# Mutating a minibinder against 1,4-dihydroxy-6-naphthoate synthase

The surface covered by this 91-residue minibinder combined nonpolar strands and loops with a scattering of acidic side chains. It belonged to 1,4-dihydroxy-6-naphthoate synthase from Cyanophyceae, possibly to just one domain of the enzyme. All structures and binding outcomes here were predicted by computer, not measured.

Target sequence: MSDDLACMIYADINENELAEKLRRLLSQKNYNASFFLDDNEILVIKNLSFDSIQRQQFPDGFLYFQQIIEIFPDETKTVSLENQIALVSRILQYLWSEGVPAVAACDYENKLPNNGGYKNTVIPWVNSERTKAHKYQD

Starting binder: MAGKSRLQAILELMVNDVFRLLDDPESTPEEVREQIRQAMRAFRKARGAEGIPEELREFVEEVSEKLREKFPDDAERLIKYMEEQEEKILR

Predicted starting complex, target first:
Amino acid sequence: MSDDLACMIYADINENELAEKLRRLLSQKNYNASFFLDDNEILVIKNLSFDSIQRQQFPDGFLYFQQIIEIFPDETKTVSLENQIALVSRILQYLWSEGVPAVAACDYENKLPNNGGYKNTVIPWVNSERTKAHKYQD
Amino acid sequence: MAGKSRLQAILELMVNDVFRLLDDPESTPEEVREQIRQAMRAFRKARGAEGIPEELREFVEEVSEKLREKFPDDAERLIKYMEEQEEKILR
Repeated sequence: MSDDLACMIYADINENELAEKLRRLLSQKNYNASFFLDDNEILVIKNLSFDSIQRQQFPDGFLYFQQIIEIFPDETKTVSLENQIALVSRILQYLWSEGVPAVAACDYENKLPNNGGYKNTVIPWVNSERTKAHKYQD
Repeated sequence: MAGKSRLQAILELMVNDVFRLLDDPESTPEEVREQIRQAMRAFRKARGAEGIPEELREFVEEVSEKLREKFPDDAERLIKYMEEQEEKILR
């Protein structure tokens, strides 16, 4: 069915900031932590596996990020793969542009920008700010 | 084959989160319901992998027992949801 098009985006950002960013990007009131957009149910949940240390590890630390964005096609609709890729890509690219570490887990990761963020060295990561000390080697 | 090991890791963590909530004296039936919903969705995504039918049955059985102990007023509704999802996944 449409379950093949479902996606989880792990995002390392607190609940309030994520809600505000998603509201701006998607023009949605997301106070309820769930809404429908583009024939998908979008649900934001806290990742109960969050771990402040393990989230720093590359590349599997994403399993320990603060939030999970669940994106599930509406079972009553026909959702194309192309439209699903566009929706997920839009969310990922926005979060990355805002400095948010984000990694998608789904069956079409290889069709997403930066392979959905997995094993990708150019997306934001948890420790990127901690390298500032190396600027002053002189 | 690529990606299935990540789906199984995600499933394992979501299953652990359900039990973590069931063991938490501060958790509510609504919090547990939402985490069960996510775990069942993770089972659905992983359903083609070897061993998933057995793991799913064990999950539903163990969670049902804990729900009856912890949330007796809500347990049968949540168990019915899980059993309906289990049937769809194993079909």

The binder's first helix lay along target Phe62, Leu63, Leu48 and Ser49, while its second crossed target Leu43, Ile45 and Phe72. In each trial, a script mutated the best design so far, the incumbent.

## Trial 1: p.Ala2Met and p.Arg37Lys

With p.Ala2Met and p.Arg37Lys, the binder was predicted to bind more tightly. In its N-terminal loop, Ala2 had made no lasting contact, whereas the longer Met2 reached target Ala105 and Cys106. On helix 2, Lys37 lost arginine's salt bridge to target Glu41. The new nonpolar packing may have outweighed that loss, and both mutations were carried forward.

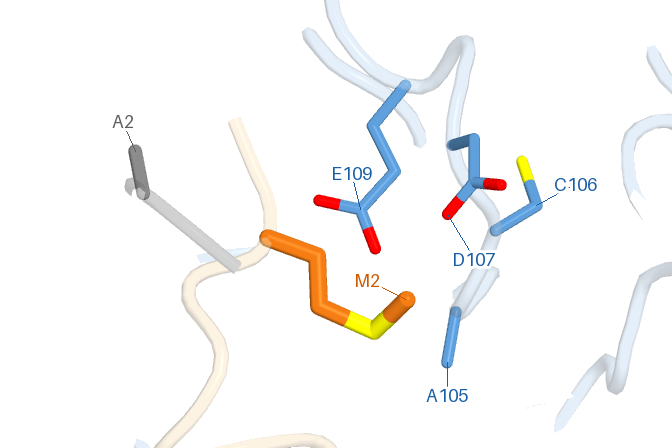
The p.Ala2Met site near target Ala105 and Cys106, with the old side chain gray, the new one orange and target residues blue. Only one of the repeated predictions is pictured each time, with dashes for its possible hydrogen bonds; the text follows the consensus of the predictions, so the two can differ.

## Trial 2: p.Asp17Glu and p.Arg44Gln

Predicted binding became far weaker with p.Asp17Glu and p.Arg44Gln, and no reliable pose emerged. On helix 1, Asp17 had hydrogen-bonded to the backbone and side chain of target Ser49, a geometry that a longer acid might disturb. On helix 2, Arg44 had formed salt bridges with target Asp3 and Glu75. Either mutation could have been responsible, and the incumbent stayed.

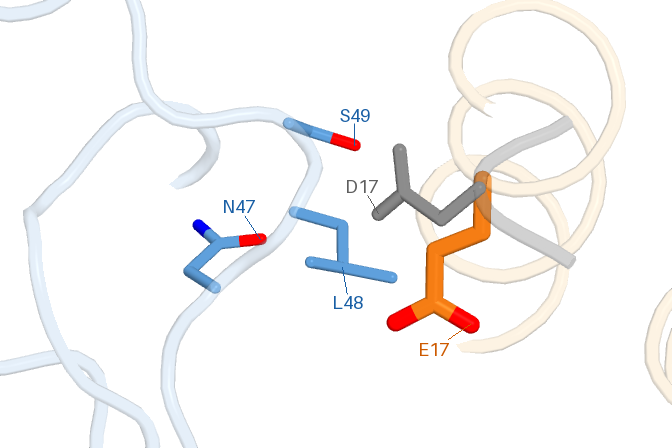
Binder p.Asp17Glu beside target Leu48 and Ser49.

## Trial 3: p.Arg41Tyr and p.Lys45Glu

The helix 2 pair p.Arg41Tyr and p.Lys45Glu was predicted to bind more weakly and was discarded. Tyr41 kept contact with target Phe72 and added Ala6, but lost the salt bridge to Glu70. Binder Glu45 gave up lysine's bridge to target Asp107 and sat near the like-charged Asp4. This acidic patch seemed to prefer positive partners.

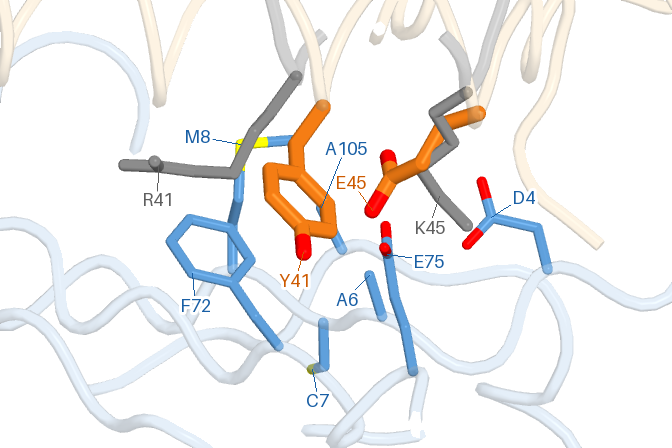
Binder p.Arg41Tyr and p.Lys45Glu with target Asp4, Ala6 and Phe72.

## Trial 4: p.Met1Phe, p.Ile10Trp and p.Glu34Gln

Combining p.Met1Phe, p.Ile10Trp and p.Glu34Gln made predicted binding much weaker, leaving no trustworthy pose. Binder Met1 and Glu34 had only grazed the target, but Ile10, on helix 1, had nestled against target Met8, Tyr10 and Leu63. Tryptophan may have been too bulky there.

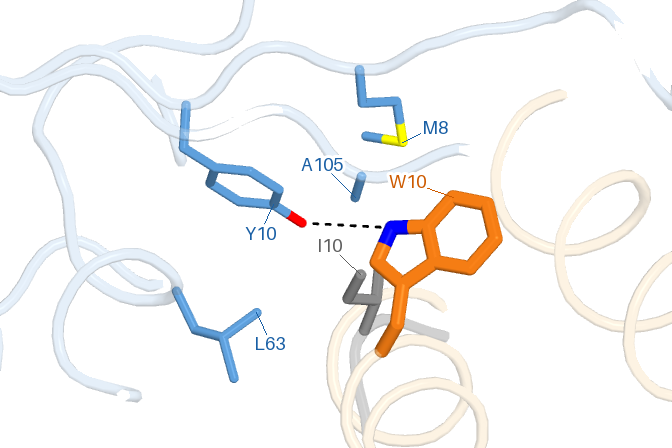
Binder p.Ile10Trp among target Met8, Tyr10 and Leu63.

## Trial 5: p.Arg6Glu, p.Ile10Arg and p.Met14Leu

A design carrying p.Arg6Glu, p.Ile10Arg and p.Met14Leu, all on helix 1, was predicted to bind far more weakly and could not be placed reliably. Arg6 had rested against target Phe62 and Tyr118 while pairing with Glu109. Reversing that charge, or putting a charge into Ile10's nonpolar site, could have been costly. Binder Met14 had made only glancing contacts.

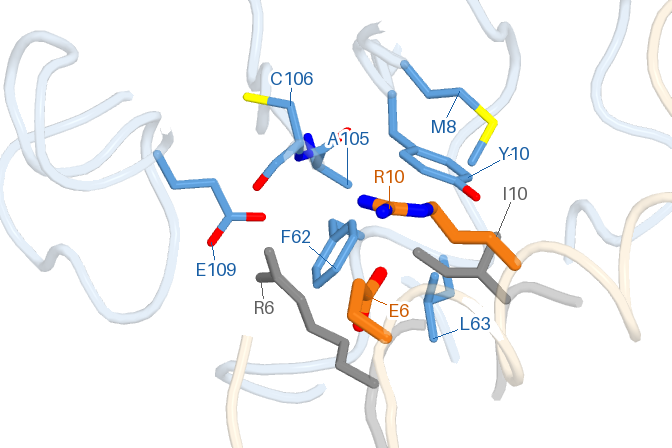
Binder p.Arg6Glu and p.Ile10Arg near target Met8, Phe62, Leu63 and Glu109.

## Trial 6: p.Asp17Val and p.Arg44Asp

Together, p.Asp17Val and p.Arg44Asp sharply weakened predicted binding, with no dependable pose. Valine's side chain could not reproduce Asp17's hydrogen bonds to target Ser49, and Asp44 put an acid where arginine had paired with two target acids. Both were plausible liabilities.

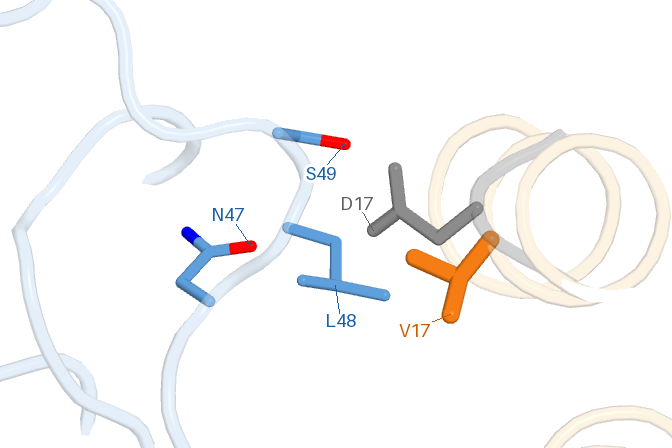
Binder p.Asp17Val next to target Asn47, Leu48 and Ser49.

## Trial 7: p.Met1Arg and p.Arg6Phe

Much weaker binding was predicted for p.Met1Arg with p.Arg6Phe, and the pose was uncertain. Binder Met1 had merely brushed target Glu109. Phenylalanine at position 6 might have suited the target's aromatic rings, but could not replace arginine's salt bridge to Glu109.

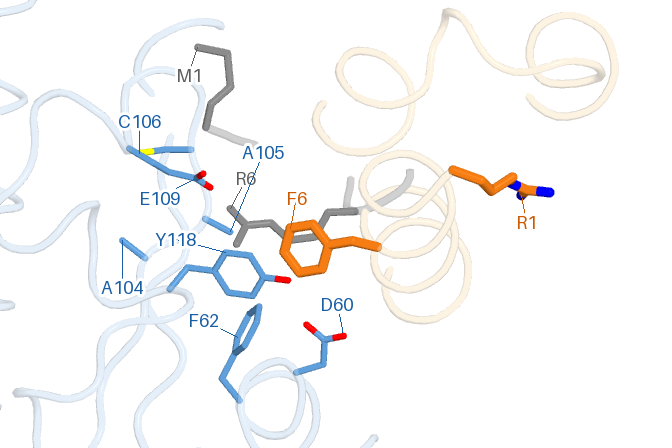
Binder p.Met1Arg and p.Arg6Phe around target Phe62, Glu109 and Tyr118.

## Trial 8: p.Arg6Glu and p.Leu21Ala

Pairing p.Arg6Glu with p.Leu21Ala left the binder predicted to bind far more weakly, without a credible pose. Besides reversing the charge that had faced target Glu109, this trial shortened binder Leu21, which had leaned on target Leu48. Both ends of helix 1 may have lost their hold.

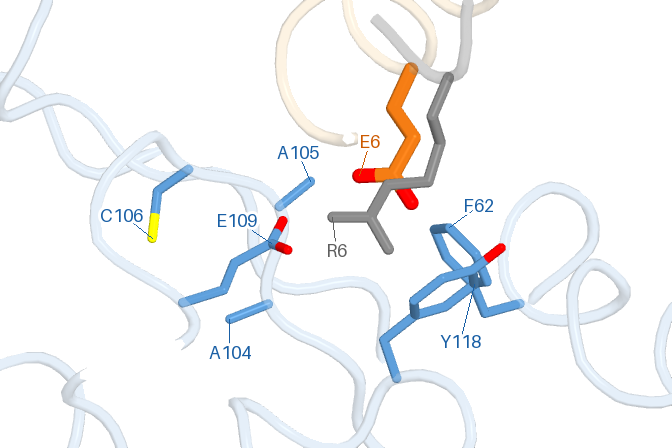
Binder p.Arg6Glu near target Phe62, Glu109 and Tyr118.

## Trial 9: p.Arg20Asp and p.Arg44Tyr

The binder bearing p.Arg20Asp and p.Arg44Tyr was predicted to bind more weakly. On helix 1, Asp20 lost arginine's light touch on target Leu48 and Ser49. Tyr44 still lay against target Asp3, but without either of arginine's salt bridges. Binder Arg47 gained a bridge to target Asp4, yet the incumbent held.

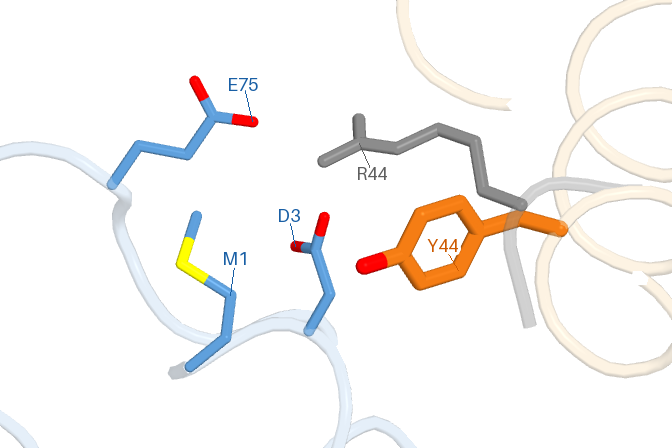
Binder p.Arg44Tyr with target Asp3 and Glu75.

## Trial 10: p.Arg20His, p.Arg41Met and p.Arg44Asn

Predicted binding fell steeply with p.Arg20His, p.Arg41Met and p.Arg44Asn, and no convincing pose remained. Binder Arg20 had been peripheral, but Arg41 and Arg44 had paired with target Glu70, Asp3 and Glu75. Removing three positive charges opposite an acidic surface may have been too much.

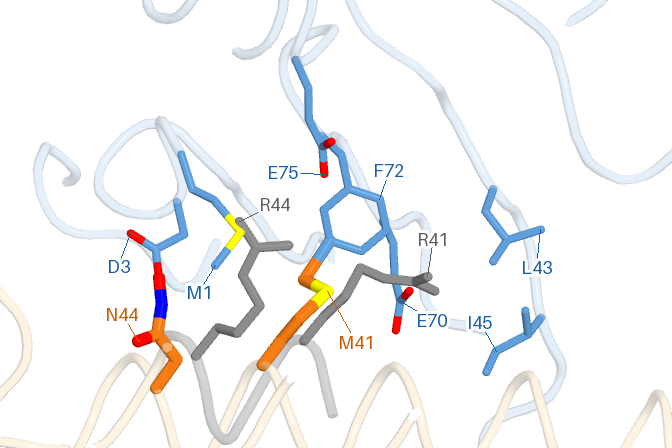
Binder p.Arg41Met and p.Arg44Asn facing target Asp3, Glu70, Phe72 and Glu75.

## Trial 11: p.Gln38Val and p.Arg44Gly

With p.Gln38Val and p.Arg44Gly on helix 2, the binder was predicted to bind far more tightly. Gln38 had touched target Ile45 and hydrogen-bonded to Glu70. Val38 traded that bond for packing against target Leu43, Ile45 and Glu70, plausibly a better match for these largely nonpolar strands. Gly44 only skimmed target Asp3, so arginine's salt bridges were dispensable in this combination.

Elsewhere, binder Lys37 bridged to target Glu41, Glu34 met target Leu43, and Asp17 gained a hydrogen bond to the target's Leu48 backbone, while binder Gln35 slipped away from Leu48. The smaller side chains perhaps let the helices settle differently, though neither mutation was tested alone. Both entered the incumbent.

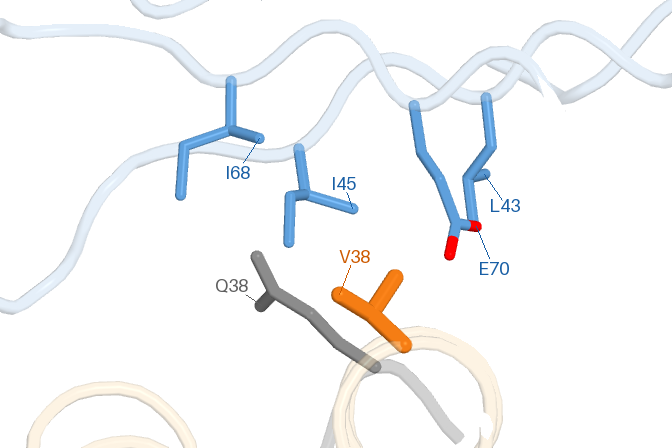
Binder p.Gln38Val against target Leu43, Ile45 and Glu70.

## Trial 12: p.Arg6Phe and p.Lys88Glu

The new incumbent was predicted to bind much more weakly after p.Arg6Phe and p.Lys88Glu, which left its placement unresolved. Each removed the positive half of a salt bridge: Arg6 had paired with target Glu109, and Lys88, on helix 4, with target Glu75.

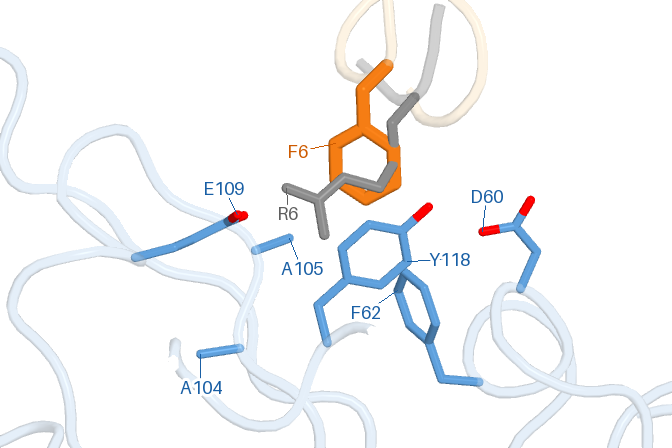
Binder p.Arg6Phe beside target Phe62, Glu109 and Tyr118.

## Trial 13: p.Met2Tyr and p.Gly44His

Introducing p.Met2Tyr and p.Gly44His greatly weakened predicted binding. Binder Tyr2 lay against target Tyr118 instead of Ala105 and Cys106, while His44 hydrogen-bonded to target Asp3. Binder Met1 and Asp17 lost hydrogen bonds to the backbones of target Asp107 and Leu48, respectively. The new contacts apparently could not compensate.

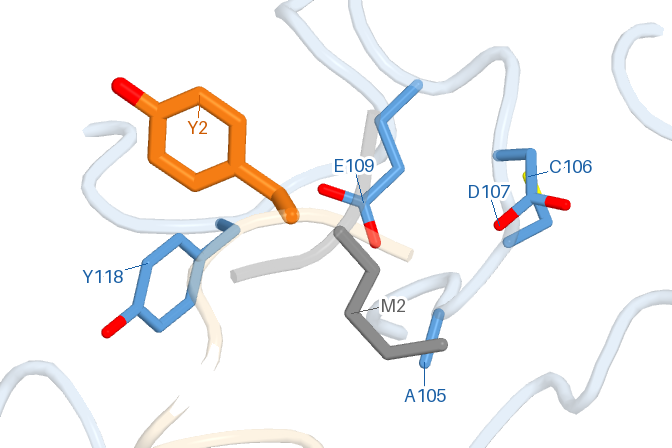
Binder p.Met2Tyr near target Ala105, Cys106 and Tyr118.

## Trial 14: p.Arg6Asn and p.Gly44Ala

For p.Arg6Asn with p.Gly44Ala, the prediction was far weaker binding. Asn6 preserved the contacts with target Phe62 and Tyr118 but not the Glu109 salt bridge, and binder Met1 and Met2 lost their hold on target residues 105 to 107. Ala44, like glycine, hardly touched target Asp3, making position 6 the likelier cause.

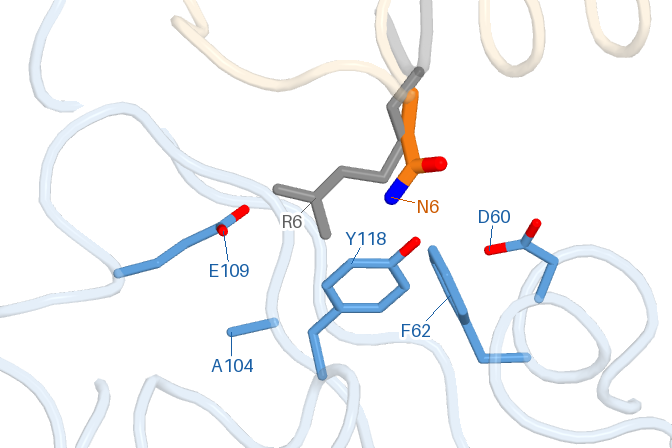
Binder p.Arg6Asn with target Phe62, Glu109 and Tyr118.

## Trial 15: p.Arg6Glu and p.Arg20Ser

The combination of p.Arg6Glu and p.Arg20Ser was predicted to bind much more weakly. Binder Glu6 sat close to target Glu109, turning an attraction into a probable repulsion. Ser20 lost the packing and backbone hydrogen bond that Arg20 had by then made with target Leu48. The incumbent remained.

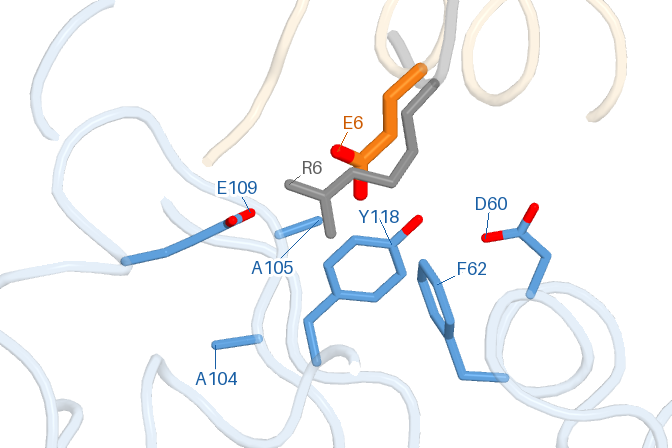
Binder p.Arg6Glu near target Phe62 and Glu109.

## Trial 16: p.Met1Ser, p.Glu34Leu and p.Gln35Thr

Tighter binding was predicted for p.Met1Ser, p.Glu34Leu and p.Gln35Thr, and all three were kept. The mutated residues' own contacts did not explain this. Ser1 lost methionine's packing and backbone bond with target Asp107, Leu34 only brushed the strand around target Leu43, and Thr35 grazed target Ile45.

The benefit may have arisen nearby: binder Met2 gained a backbone hydrogen bond with target Cys106, Leu13 met target Ser49, and Glu31 formed a salt bridge with target Lys46.

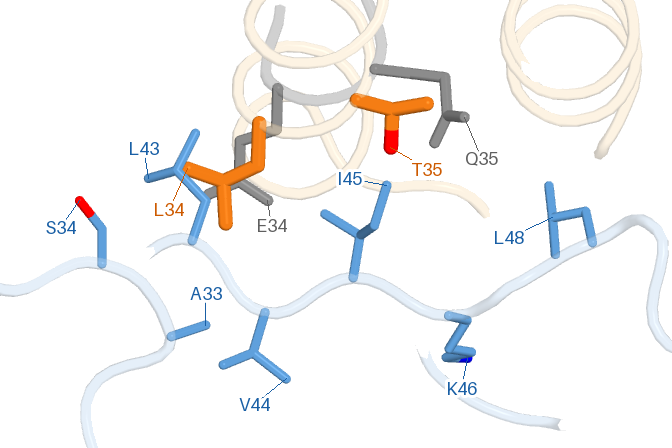
Binder p.Glu34Leu and p.Gln35Thr over target Leu43, Val44 and Ile45.

## Trial 17: p.Asp17Tyr and p.Arg41Asn

After p.Asp17Tyr and p.Arg41Asn, the binder was predicted to bind far more weakly. Tyr17 touched target Ile45 and Leu48 and bonded to the Lys46 backbone, but gave up aspartate's hydrogen bonds to Leu48 and Ser49. Binder Asn41 contacted target Asp3 in place of Glu41, Glu70 and Phe72, losing two salt bridges. Binder Met2, Leu13 and Arg20 also lost contacts, suggesting a wider shift.

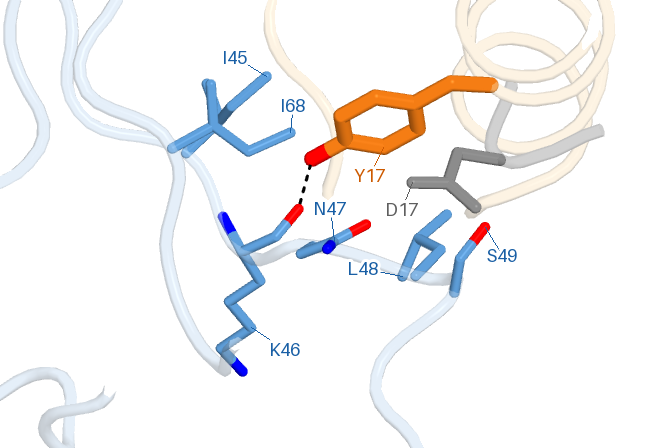
Binder p.Asp17Tyr alongside target Ile45, Lys46, Leu48 and Ser49.

## What this target wants from a binder

The best design came from trial 16 and accumulated p.Met1Ser, p.Ala2Met, p.Glu34Leu, p.Gln35Thr, p.Arg37Lys, p.Gln38Val and p.Arg44Gly. Its interface was confidently modelled, and it was predicted to bind far more tightly than the starting binder.

Final binder: SMGKSRLQAILELMVNDVFRLLDDPESTPEEVRLTIKVAMRAFGKARGAEGIPEELREFVEEVSEKLREKFPDDAERLIKYMEEQEEKILR

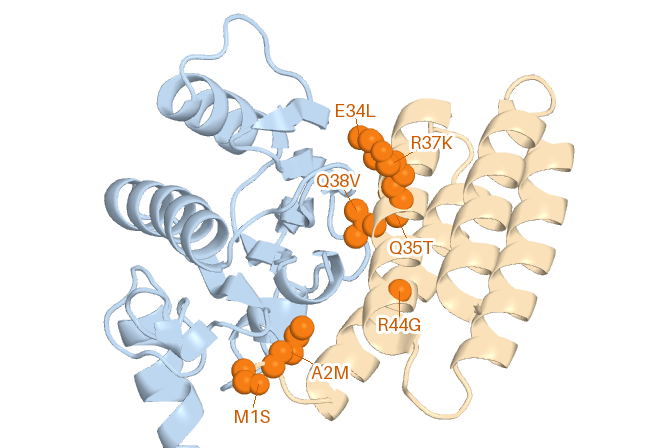
The final complex, with the target pale blue, the binder pale orange and side chains that differ from the start as orange spheres.

Mutations always came in groups, so single-position preferences remained inferences. On helix 1, the predictions favored Arg6 against target Phe62, Tyr118 and Glu109, and Asp17 hydrogen-bonding to the target's Leu48–Ser49 loop. Between them, nonpolar Ile10, Leu13 and Met14 covered target Met8, Leu63 and Ile45. Binder Met2 added packing at target Ala105 and Cys106.

On helix 2, the predictions favored a compact nonpolar residue at 38, over target Leu43 and Ile45, together with glycine at 44. Positive side chains at binder positions 37, 41, 45, 47 and 88 met the target's acids, with Arg41 bridging target Glu41 and Glu70.

Every design that replaced binder Arg6, Ile10, Asp17 or Arg41 was predicted to bind more weakly. The predictions therefore favored keeping those four, avoiding bulk or charge at position 10, and avoiding acids at 6 and 45, where they faced the target's own negative charges.